# Mutating a minibinder against UPF0146 protein DSN99_02505

Target, UPF0146 protein DSN99_02505 from Archaeoglobi: MINLVLQLVEFIATRYKKVAEIGIGKNTLVAERLMEKGVKVVATDLKPVKTNVEFYIDDILNPKIEIYREAELVYSIRPPPELFSAIKMLAERIYADCLIKPLYGDYADGELVNYKGLSFYFWKIKNKHGCKTVSD

Starting minibinder, 71 residues: MIIYKFEKGDYKAFHYKDKKGYYYLLKEKNGRSKERRRSKDNFFAFLKQYKKYSDEQRLNIIKEGLNEEDD

The two are predicted to dock like this:
Amino acid sequence: MINLVLQLVEFIATRYKKVAEIGIGKNTLVAERLMEKGVKVVATDLKPVKTNVEFYIDDILNPKIEIYREAELVYSIRPPPELFSAIKMLAERIYADCLIKPLYGDYADGELVNYKGLSFYFWKIKNKHGCKTVSD
Amino acid sequence: MIIYKFEKGDYKAFHYKDKKGYYYLLKEKNGRSKERRRSKDNFFAFLKQYKKYSDEQRLNIIKEGLNEEDD
């Protein structure tokens, strides 16, 4: 049985310590489960969301970069296809990996990953641009 | 008009259009069916990549789509 929440949380929590969810909406369970596993999560949406997750109202088409700058992964669950490029561009600007779990039938130009039955698009960006590993 | 059809085991996917739009249809034998209307650009971009996937990848996408909990 494929469990989107279980598999996505496992994939992220075993690879990243700090993440940002774009367009969290009503579906807060992934972010909450990540927090339970010790992952630092920041979330944004165009509309206010009631959640225990650190949350900011932000428009990914004109993002406030400081919200996201510590994230190692930018991910989004079922975003409108019109936002895919903006989500990827944010990840590129902050040198974070990017993960988009689309609604079935939507396409993104990333690597199609199948993780224990869950399909999503993934871009390996972290460290790709020669990020320096100097302390503060 | 069906533009592309994939089937494996109990599962089918149809990429089709009519005069009103473009559609991605998932079917399970004697079971679930889901259909989604698509923009023209999204339809062809997805189909182009869908044709390049392995049978296993295409099948996983069908099963996952049929199992999605929200509409």

The site combined a target loop, running from Pro102 through Tyr107, with nearby strand residues including Lys101, Leu112, Ser119 and Tyr121. The binder's strands lay against target Tyr104, its first helix against Gly105 and Tyr107, and its second helix against the target strands. All structures and binding effects described here were predicted by computation, and none was measured in an experiment.

Each mutant was built from and compared with the reference, meaning the best design up to that point. The starting sequence was the first reference.

## Leu26 to Phe, Glu69 to Gln, Asp70 to Met

Mutating leucine 26 to phenylalanine, glutamate 69 to glutamine and aspartate 70 to methionine had a negative predicted effect. Binder Leu26 had rested against target Tyr104, while the two acidic loop residues had made little or no contact. The mutant could not be placed reliably on the target, which left the cause open, and it was set aside.

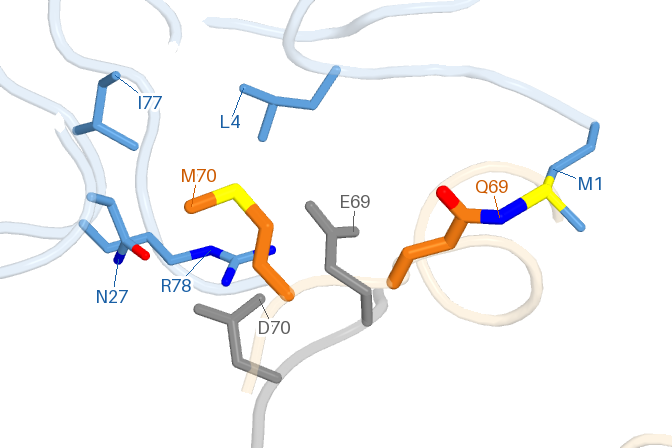
Aspartate 70 to methionine and glutamate 69 to glutamine (old side chains gray, new orange), with target residues including Leu4, Asn27 and Arg78 in blue. Dashes in these pictures mark polar contacts in a single prediction; the description keeps to bonds found in a majority of the models.

## Glu69 to Lys

The predicted effect of glutamate 69 to lysine was neutral. The glutamate had only grazed target Arg78, and the lysine formed a backbone hydrogen bond with it. Tolerance of a charge reversal suggested that this side chain mattered little. The reference stayed the same.

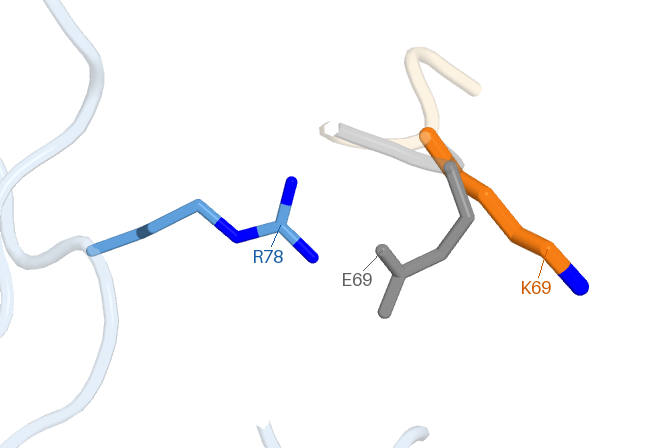
Glutamate 69 to lysine, beside target Arg78.

## Phe46 to Lys, Tyr53 to Ser, Glu68 to Tyr

Together, phenylalanine 46 to lysine, tyrosine 53 to serine and glutamate 68 to tyrosine gave a negative predicted effect and were dropped. Binder Phe46 had covered target Gly105 and Tyr107, binder Tyr53 had engaged Leu112 and Tyr121, and binder Glu68 had touched Tyr104. Removing aromatic surface plausibly hurt, but the mutant's pose was too uncertain to confirm that.

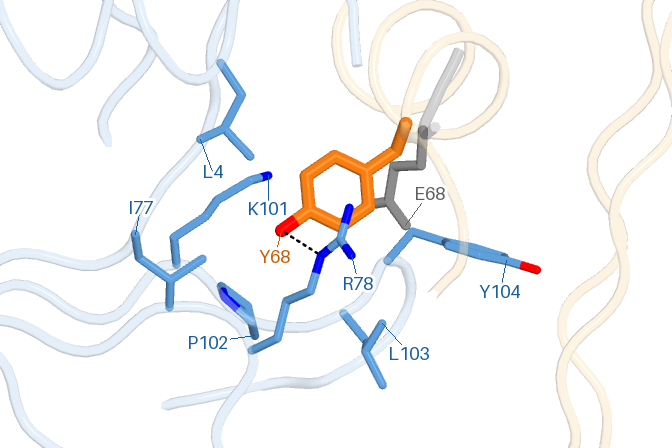
Glutamate 68 to tyrosine, with target Arg78, Leu103 and Tyr104 among the residues drawn.

## Leu26 to Phe, Arg38 to Lys, Gln49 to Ile

For leucine 26 to phenylalanine, arginine 38 to lysine and glutamine 49 to isoleucine, the predicted effect was strongly negative. The original residues had met target Tyr104, Asp106 and Tyr107, respectively. Lysine preserved the charge needed for the salt bridge to Asp106, yet no dependable pose emerged, and no single mutation could be blamed. None was kept.

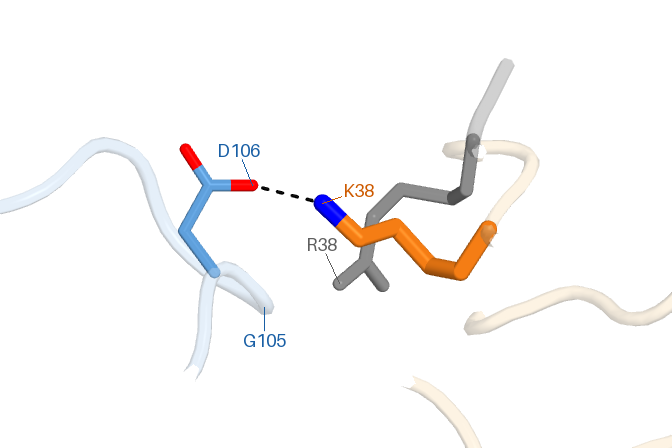
Arginine 38 to lysine, near target Gly105 and Asp106.

## Glu64 to Pro

Changing glutamate 64 to proline left predicted binding about the same. From the second helix, binder Glu64 had formed a salt bridge with target Lys101 and hydrogen-bonded to Ser119, whereas proline only brushed Asn114, Gly117 and Ser119. A new backbone hydrogen bond between binder Asn60 and target Ser119 may have offset the loss. The reference retained glutamate.

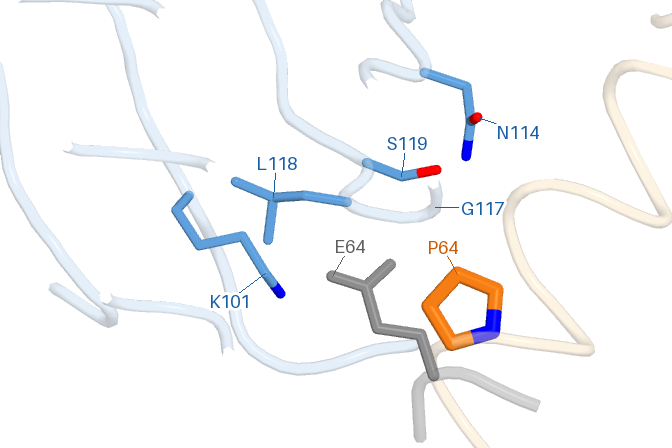
Glutamate 64 to proline, with target Lys101, Asn114, Gly117, Leu118 and Ser119.

## Gln57 to Tyr

Glutamine 57 to tyrosine had a negative predicted effect and was not adopted. Binder Gln57, in the second helix, had made only glancing contact with target Leu112. That contact did not explain the decline, and the tyrosine's placement was uncertain.

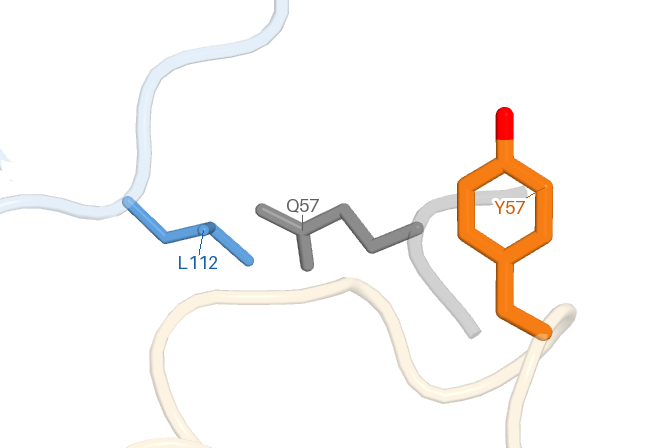
Glutamine 57 to tyrosine near target Leu112, with the mutant laid onto the reference pose.

## Lys34 to Phe, Ile61 to Trp, Glu69 to Trp

The combination of lysine 34 to phenylalanine, isoleucine 61 to tryptophan and glutamate 69 to tryptophan was predicted to be neutral. Binder Trp61 exchanged target Leu112 for Pro102, Tyr104 and Ser119, and binder Trp69 reached target Leu4, Asn27 and Arg78. Meanwhile, binder positions 34 and 36 stopped packing against target Tyr104. Gains and losses may have cancelled, and the reference stood.

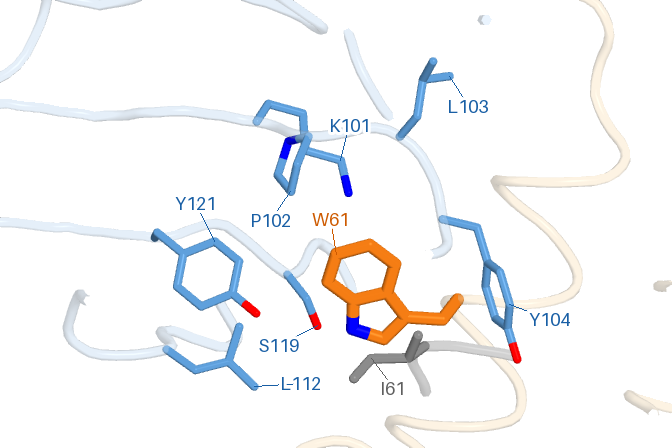
Isoleucine 61 to tryptophan, amid target residues including Pro102, Tyr104, Leu112 and Ser119.

## His15 to Phe, Lys29 to Tyr, Glu35 to Val, Arg36 to Lys

A strongly negative predicted effect followed histidine 15 to phenylalanine, lysine 29 to tyrosine, glutamate 35 to valine and arginine 36 to lysine. Of these binder residues, only Arg36, in the fourth strand, had been closely engaged, hydrogen-bonding to the backbone of target Tyr104 and pairing with Asp106. Lysine may have been unable to do both, but the mutant's pose was unreliable, and it was discarded.

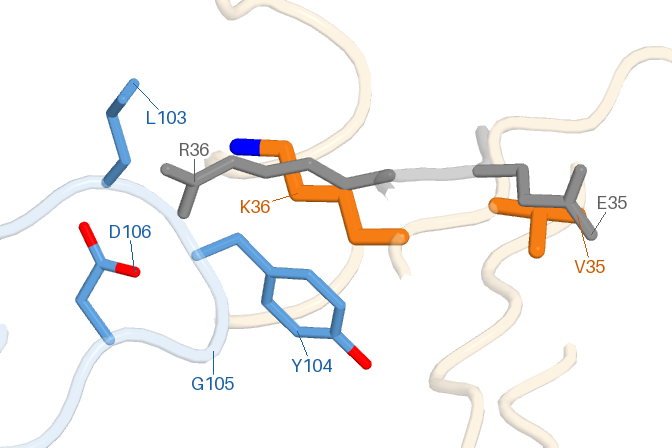
Arginine 36 to lysine and glutamate 35 to valine, beside target Leu103 through Asp106.

## Arg38 to Glu, Tyr53 to Phe, Asp70 to Asn

Arginine 38 to glutamate, tyrosine 53 to phenylalanine and aspartate 70 to asparagine had a positive predicted effect, and this mutant became the reference. Lacking the hydroxyl, binder Phe53 gave up the hydrogen bond to target Tyr121 and lay along Leu112, Val113 and Asn114. The pose shifted, and binder His15 and Tyr24 gained hydrogen bonds to target Tyr104.

Binder Glu38, however, put a negative charge beside target Asp106 in place of a salt bridge, and binder Asn70 made no lasting contact. The new seating may have outweighed the repulsion, although no mutation was tested alone.

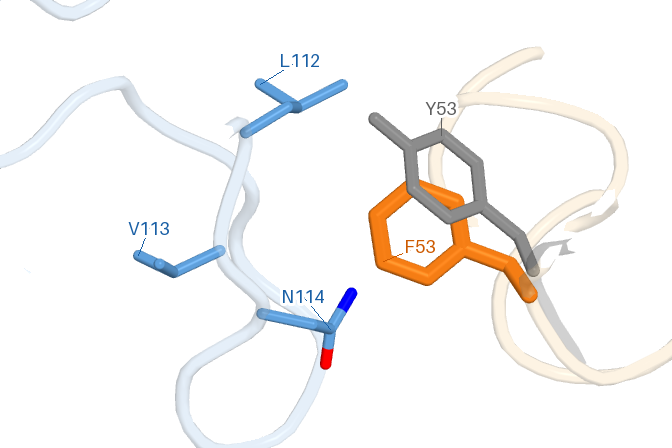
Tyrosine 53 to phenylalanine beside target Leu112, Val113 and Asn114, with the earlier binder laid onto the new pose.

## His15 to Ser

With histidine 15 to serine, the predicted effect was strongly negative. From the second strand, binder His15 had both packed against target Tyr104 and hydrogen-bonded to it. Serine, apparently too short, kept neither contact, and binder Tyr24 also lost its hydrogen bond to that residue's backbone. Histidine stayed.

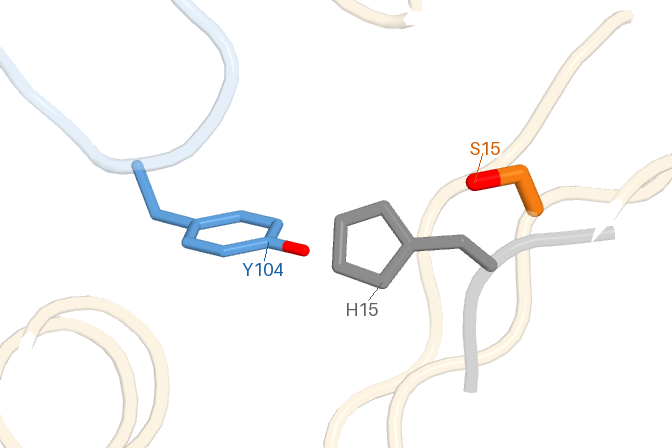
Histidine 15 to serine, near target Tyr104.

## Tyr24 to Glu, Glu38 to Arg, Ile61 to Leu, Asn70 to Asp

Combining tyrosine 24 to glutamate, glutamate 38 to arginine, isoleucine 61 to leucine and asparagine 70 to aspartate gave a positive predicted effect, and all four entered the reference. Binder Arg38 restored the salt bridge to target Asp106, and binder Leu61 touched Tyr104 and Leu112 where isoleucine had touched Tyr104 and Ser119. Binder Glu24 stayed against target Tyr104 without the backbone hydrogen bond, while binder Tyr50 gained a hydrogen bond to Tyr104. Relief of the charge repulsion probably contributed, but was not isolated.

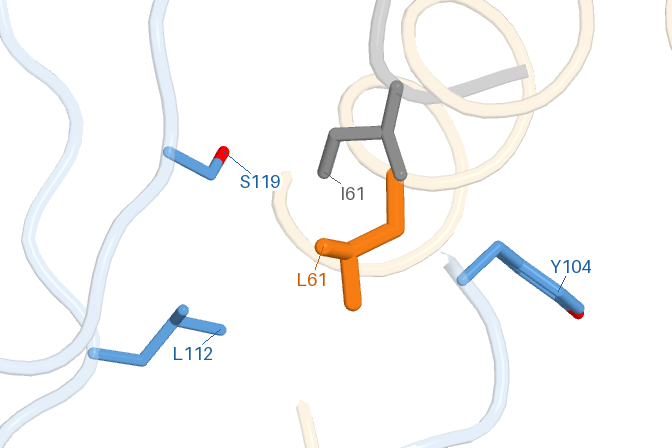
Isoleucine 61 to leucine, with target Tyr104, Leu112 and Ser119.

## Leu26 to Gln, Arg38 to Pro, Glu68 to Asp

Leucine 26 to glutamine, arginine 38 to proline and glutamate 68 to aspartate produced a large negative predicted effect and were rejected. Proline removed the salt bridge to target Asp106, and glutamine set a polar group against Tyr104, which also lost packing from binder His15 and Glu24. A new salt bridge from binder Asp68 to target Arg78 evidently did not compensate.

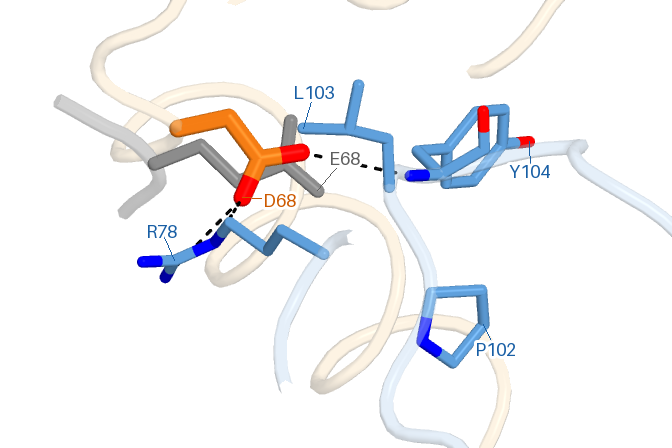
Glutamate 68 to aspartate, with target Arg78, Pro102, Leu103 and Tyr104.

## Leu61 to Phe

The predicted effect of leucine 61 to phenylalanine was strongly negative, so leucine remained. The ring still met target Tyr104 and Leu112 and added Ser119, but binder Phe46 lost Tyr107 and binder Gln57 lost Leu112. It may have displaced its neighbours. Size alone was an incomplete explanation, since tryptophan had been tolerated here in a different background.

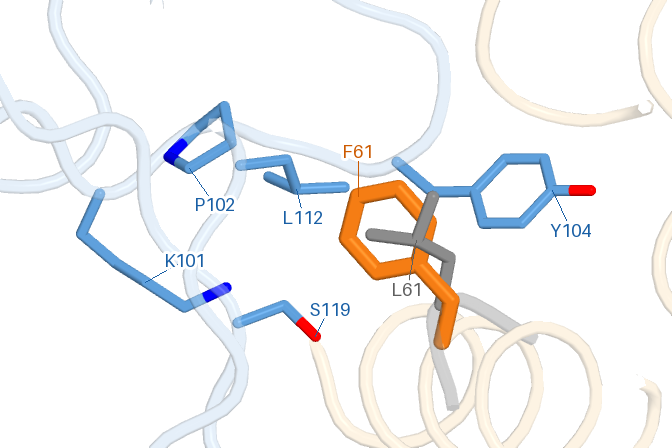
Leucine 61 to phenylalanine, among target residues including Tyr104, Leu112 and Ser119.

## Gln57 to Arg

Mutating glutamine 57 to arginine had a positive predicted effect and gave the next reference. Glutamine had simply rested on target Leu112, whereas arginine hydrogen-bonded to the backbone of Leu112 and Val113 and lay against Asn114. Its reach and hydrogen-bond donors probably suited the carbonyls of that strand. Along the first helix, binder Asn42 gained hydrogen bonds to the backbone of target Gly105 and Tyr107, while binder Phe46 and Gln49 stopped packing against Tyr107.

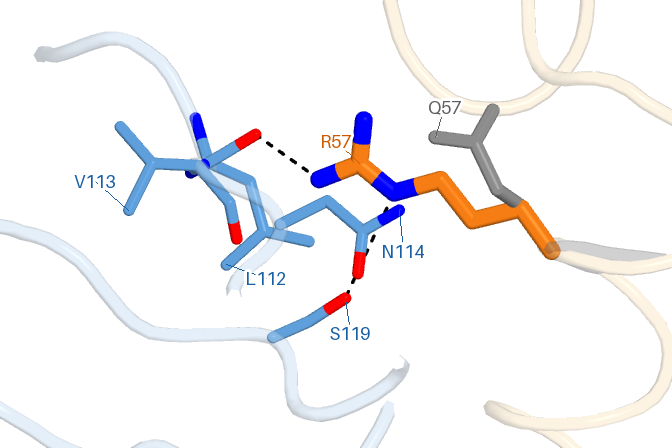
Glutamine 57 to arginine beside target Leu112, Val113, Asn114 and Ser119, with the earlier binder laid onto the new pose.

## Glu24 to Tyr, Leu26 to Phe, Asn42 to Asp, Arg57 to Tyr

For glutamate 24 to tyrosine, leucine 26 to phenylalanine, asparagine 42 to aspartate and arginine 57 to tyrosine, the predicted effect was strongly negative. All four new side chains touched the target, but binder Asp42 and Tyr57 lacked their predecessors' hydrogen bonds to its backbone. The rings at binder positions 24 and 26 may also have crowded His15, which no longer packed against target Tyr104. The reference was unchanged.

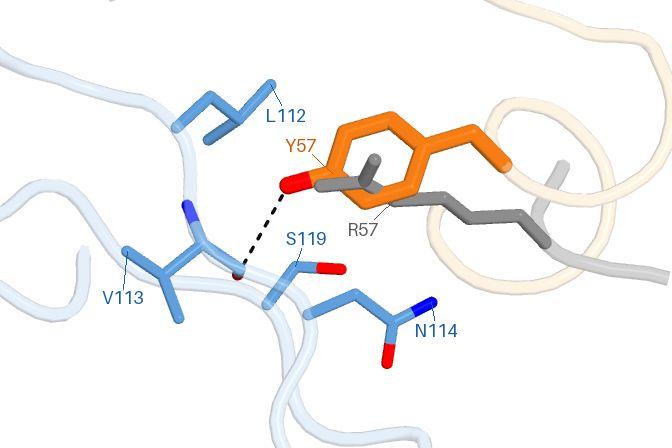
Arginine 57 to tyrosine, with target Leu112, Val113, Asn114 and Ser119.

## Gln49 to Met

Glutamine 49 to methionine had a positive predicted effect and was carried forward. In the first helix, binder Gln49 had hydrogen-bonded to the backbone of target Gly110 and Leu112. Methionine instead settled among target Tyr107, Leu112 and Tyr121, suggesting that this hydrophobic patch suited a flexible nonpolar side chain better than an amide.

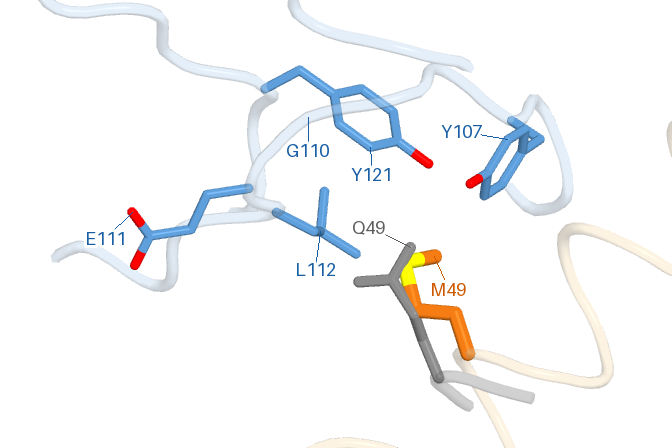
Glutamine 49 to methionine, with target residues including Tyr107, Leu112 and Tyr121.

## Phe46 to Glu, Phe53 to Met, Arg57 to Ser

Together, phenylalanine 46 to glutamate, phenylalanine 53 to methionine and arginine 57 to serine had a strongly negative predicted effect and were dropped. They removed the rings covering target Tyr104, Gly105 and Leu112, along with the arginine that bonded to the Leu112 backbone. Burying a charge at binder position 46 could also have been costly, though no trustworthy pose showed this.

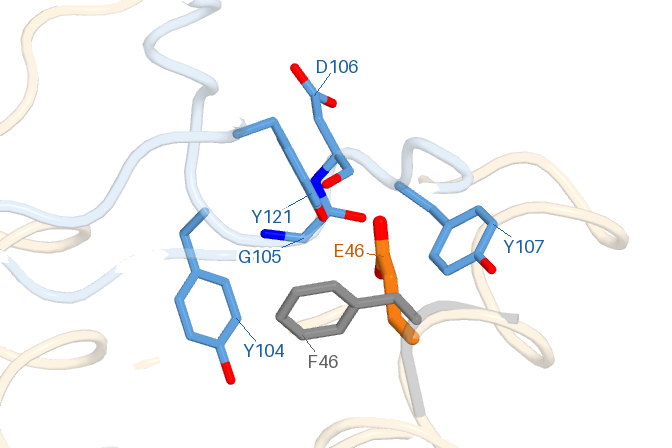
Phenylalanine 46 to glutamate near target Tyr104 through Tyr107, with the mutant laid onto the reference pose.

## Leu26 to Glu, Arg57 to Met, Asn60 to Ile, Asp71 to Ser

Leucine 26 to glutamate, arginine 57 to methionine, asparagine 60 to isoleucine and aspartate 71 to serine gave a large negative predicted effect and were not kept. Binder Arg57 and Asn60 had hydrogen-bonded to the backbone of target Leu112 and Gly117, which nonpolar side chains could not do, and glutamate replaced a hydrophobic contact with Tyr104. With the pose unresolved, these remained possible causes only.

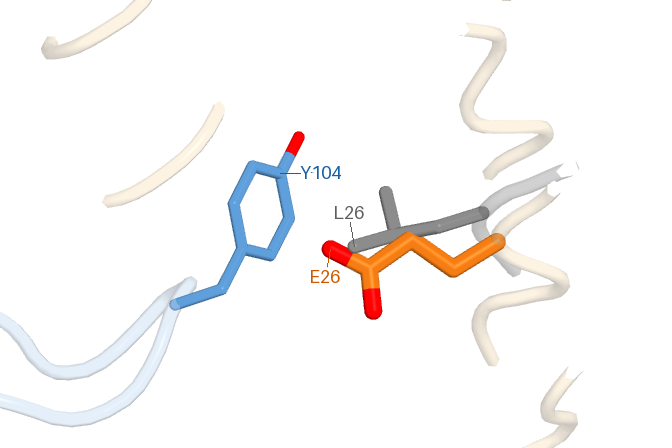
Leucine 26 to glutamate near target Tyr104, with the mutant laid onto the reference pose.

## The final design and what the target favored

The best design was the reference carrying Met49: MIIYKFEKGDYKAFHYKDKKGYYELLKEKNGRSKERRRSKDNFFAFLKMYKKFSDERRLNLIKEGLNEEDD

It differed from the start at Glu24, Met49, Phe53, Arg57 and Leu61. Its predicted binding was far better, and its interface was modelled with confidence.

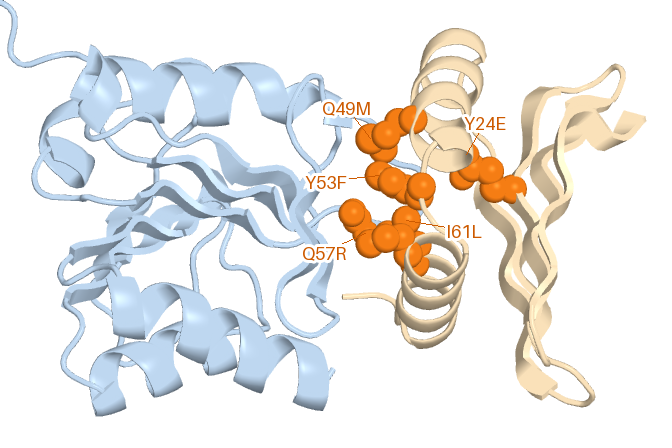
The final complex, with the target pale blue, the binder pale orange and side chains that differ from the start as orange spheres.

The predictions favored enclosing target Tyr104, with hydrogen bonds from binder His15 and Tyr50 and nonpolar packing from Leu26, Phe46 and Leu61. Around target Leu112, they favored hydrophobic side chains at binder positions 49 and 53. Polar contacts completed the interface: binder Arg38 paired with target Asp106, and binder Asn42, Arg57 and Asn60 bonded to the target backbone. Binder Glu64 paired with target Lys101, although it had been replaceable in the starting design.

Single mutations argued against serine at binder position 15, tyrosine at 57 and phenylalanine at 61. Every mutant that replaced binder Leu26 or Phe46 was also predicted to be worse, though always alongside other mutations. Overall, the predictions favored side chains that fitted closely and preserved these hydrogen bonds over added aromatic bulk.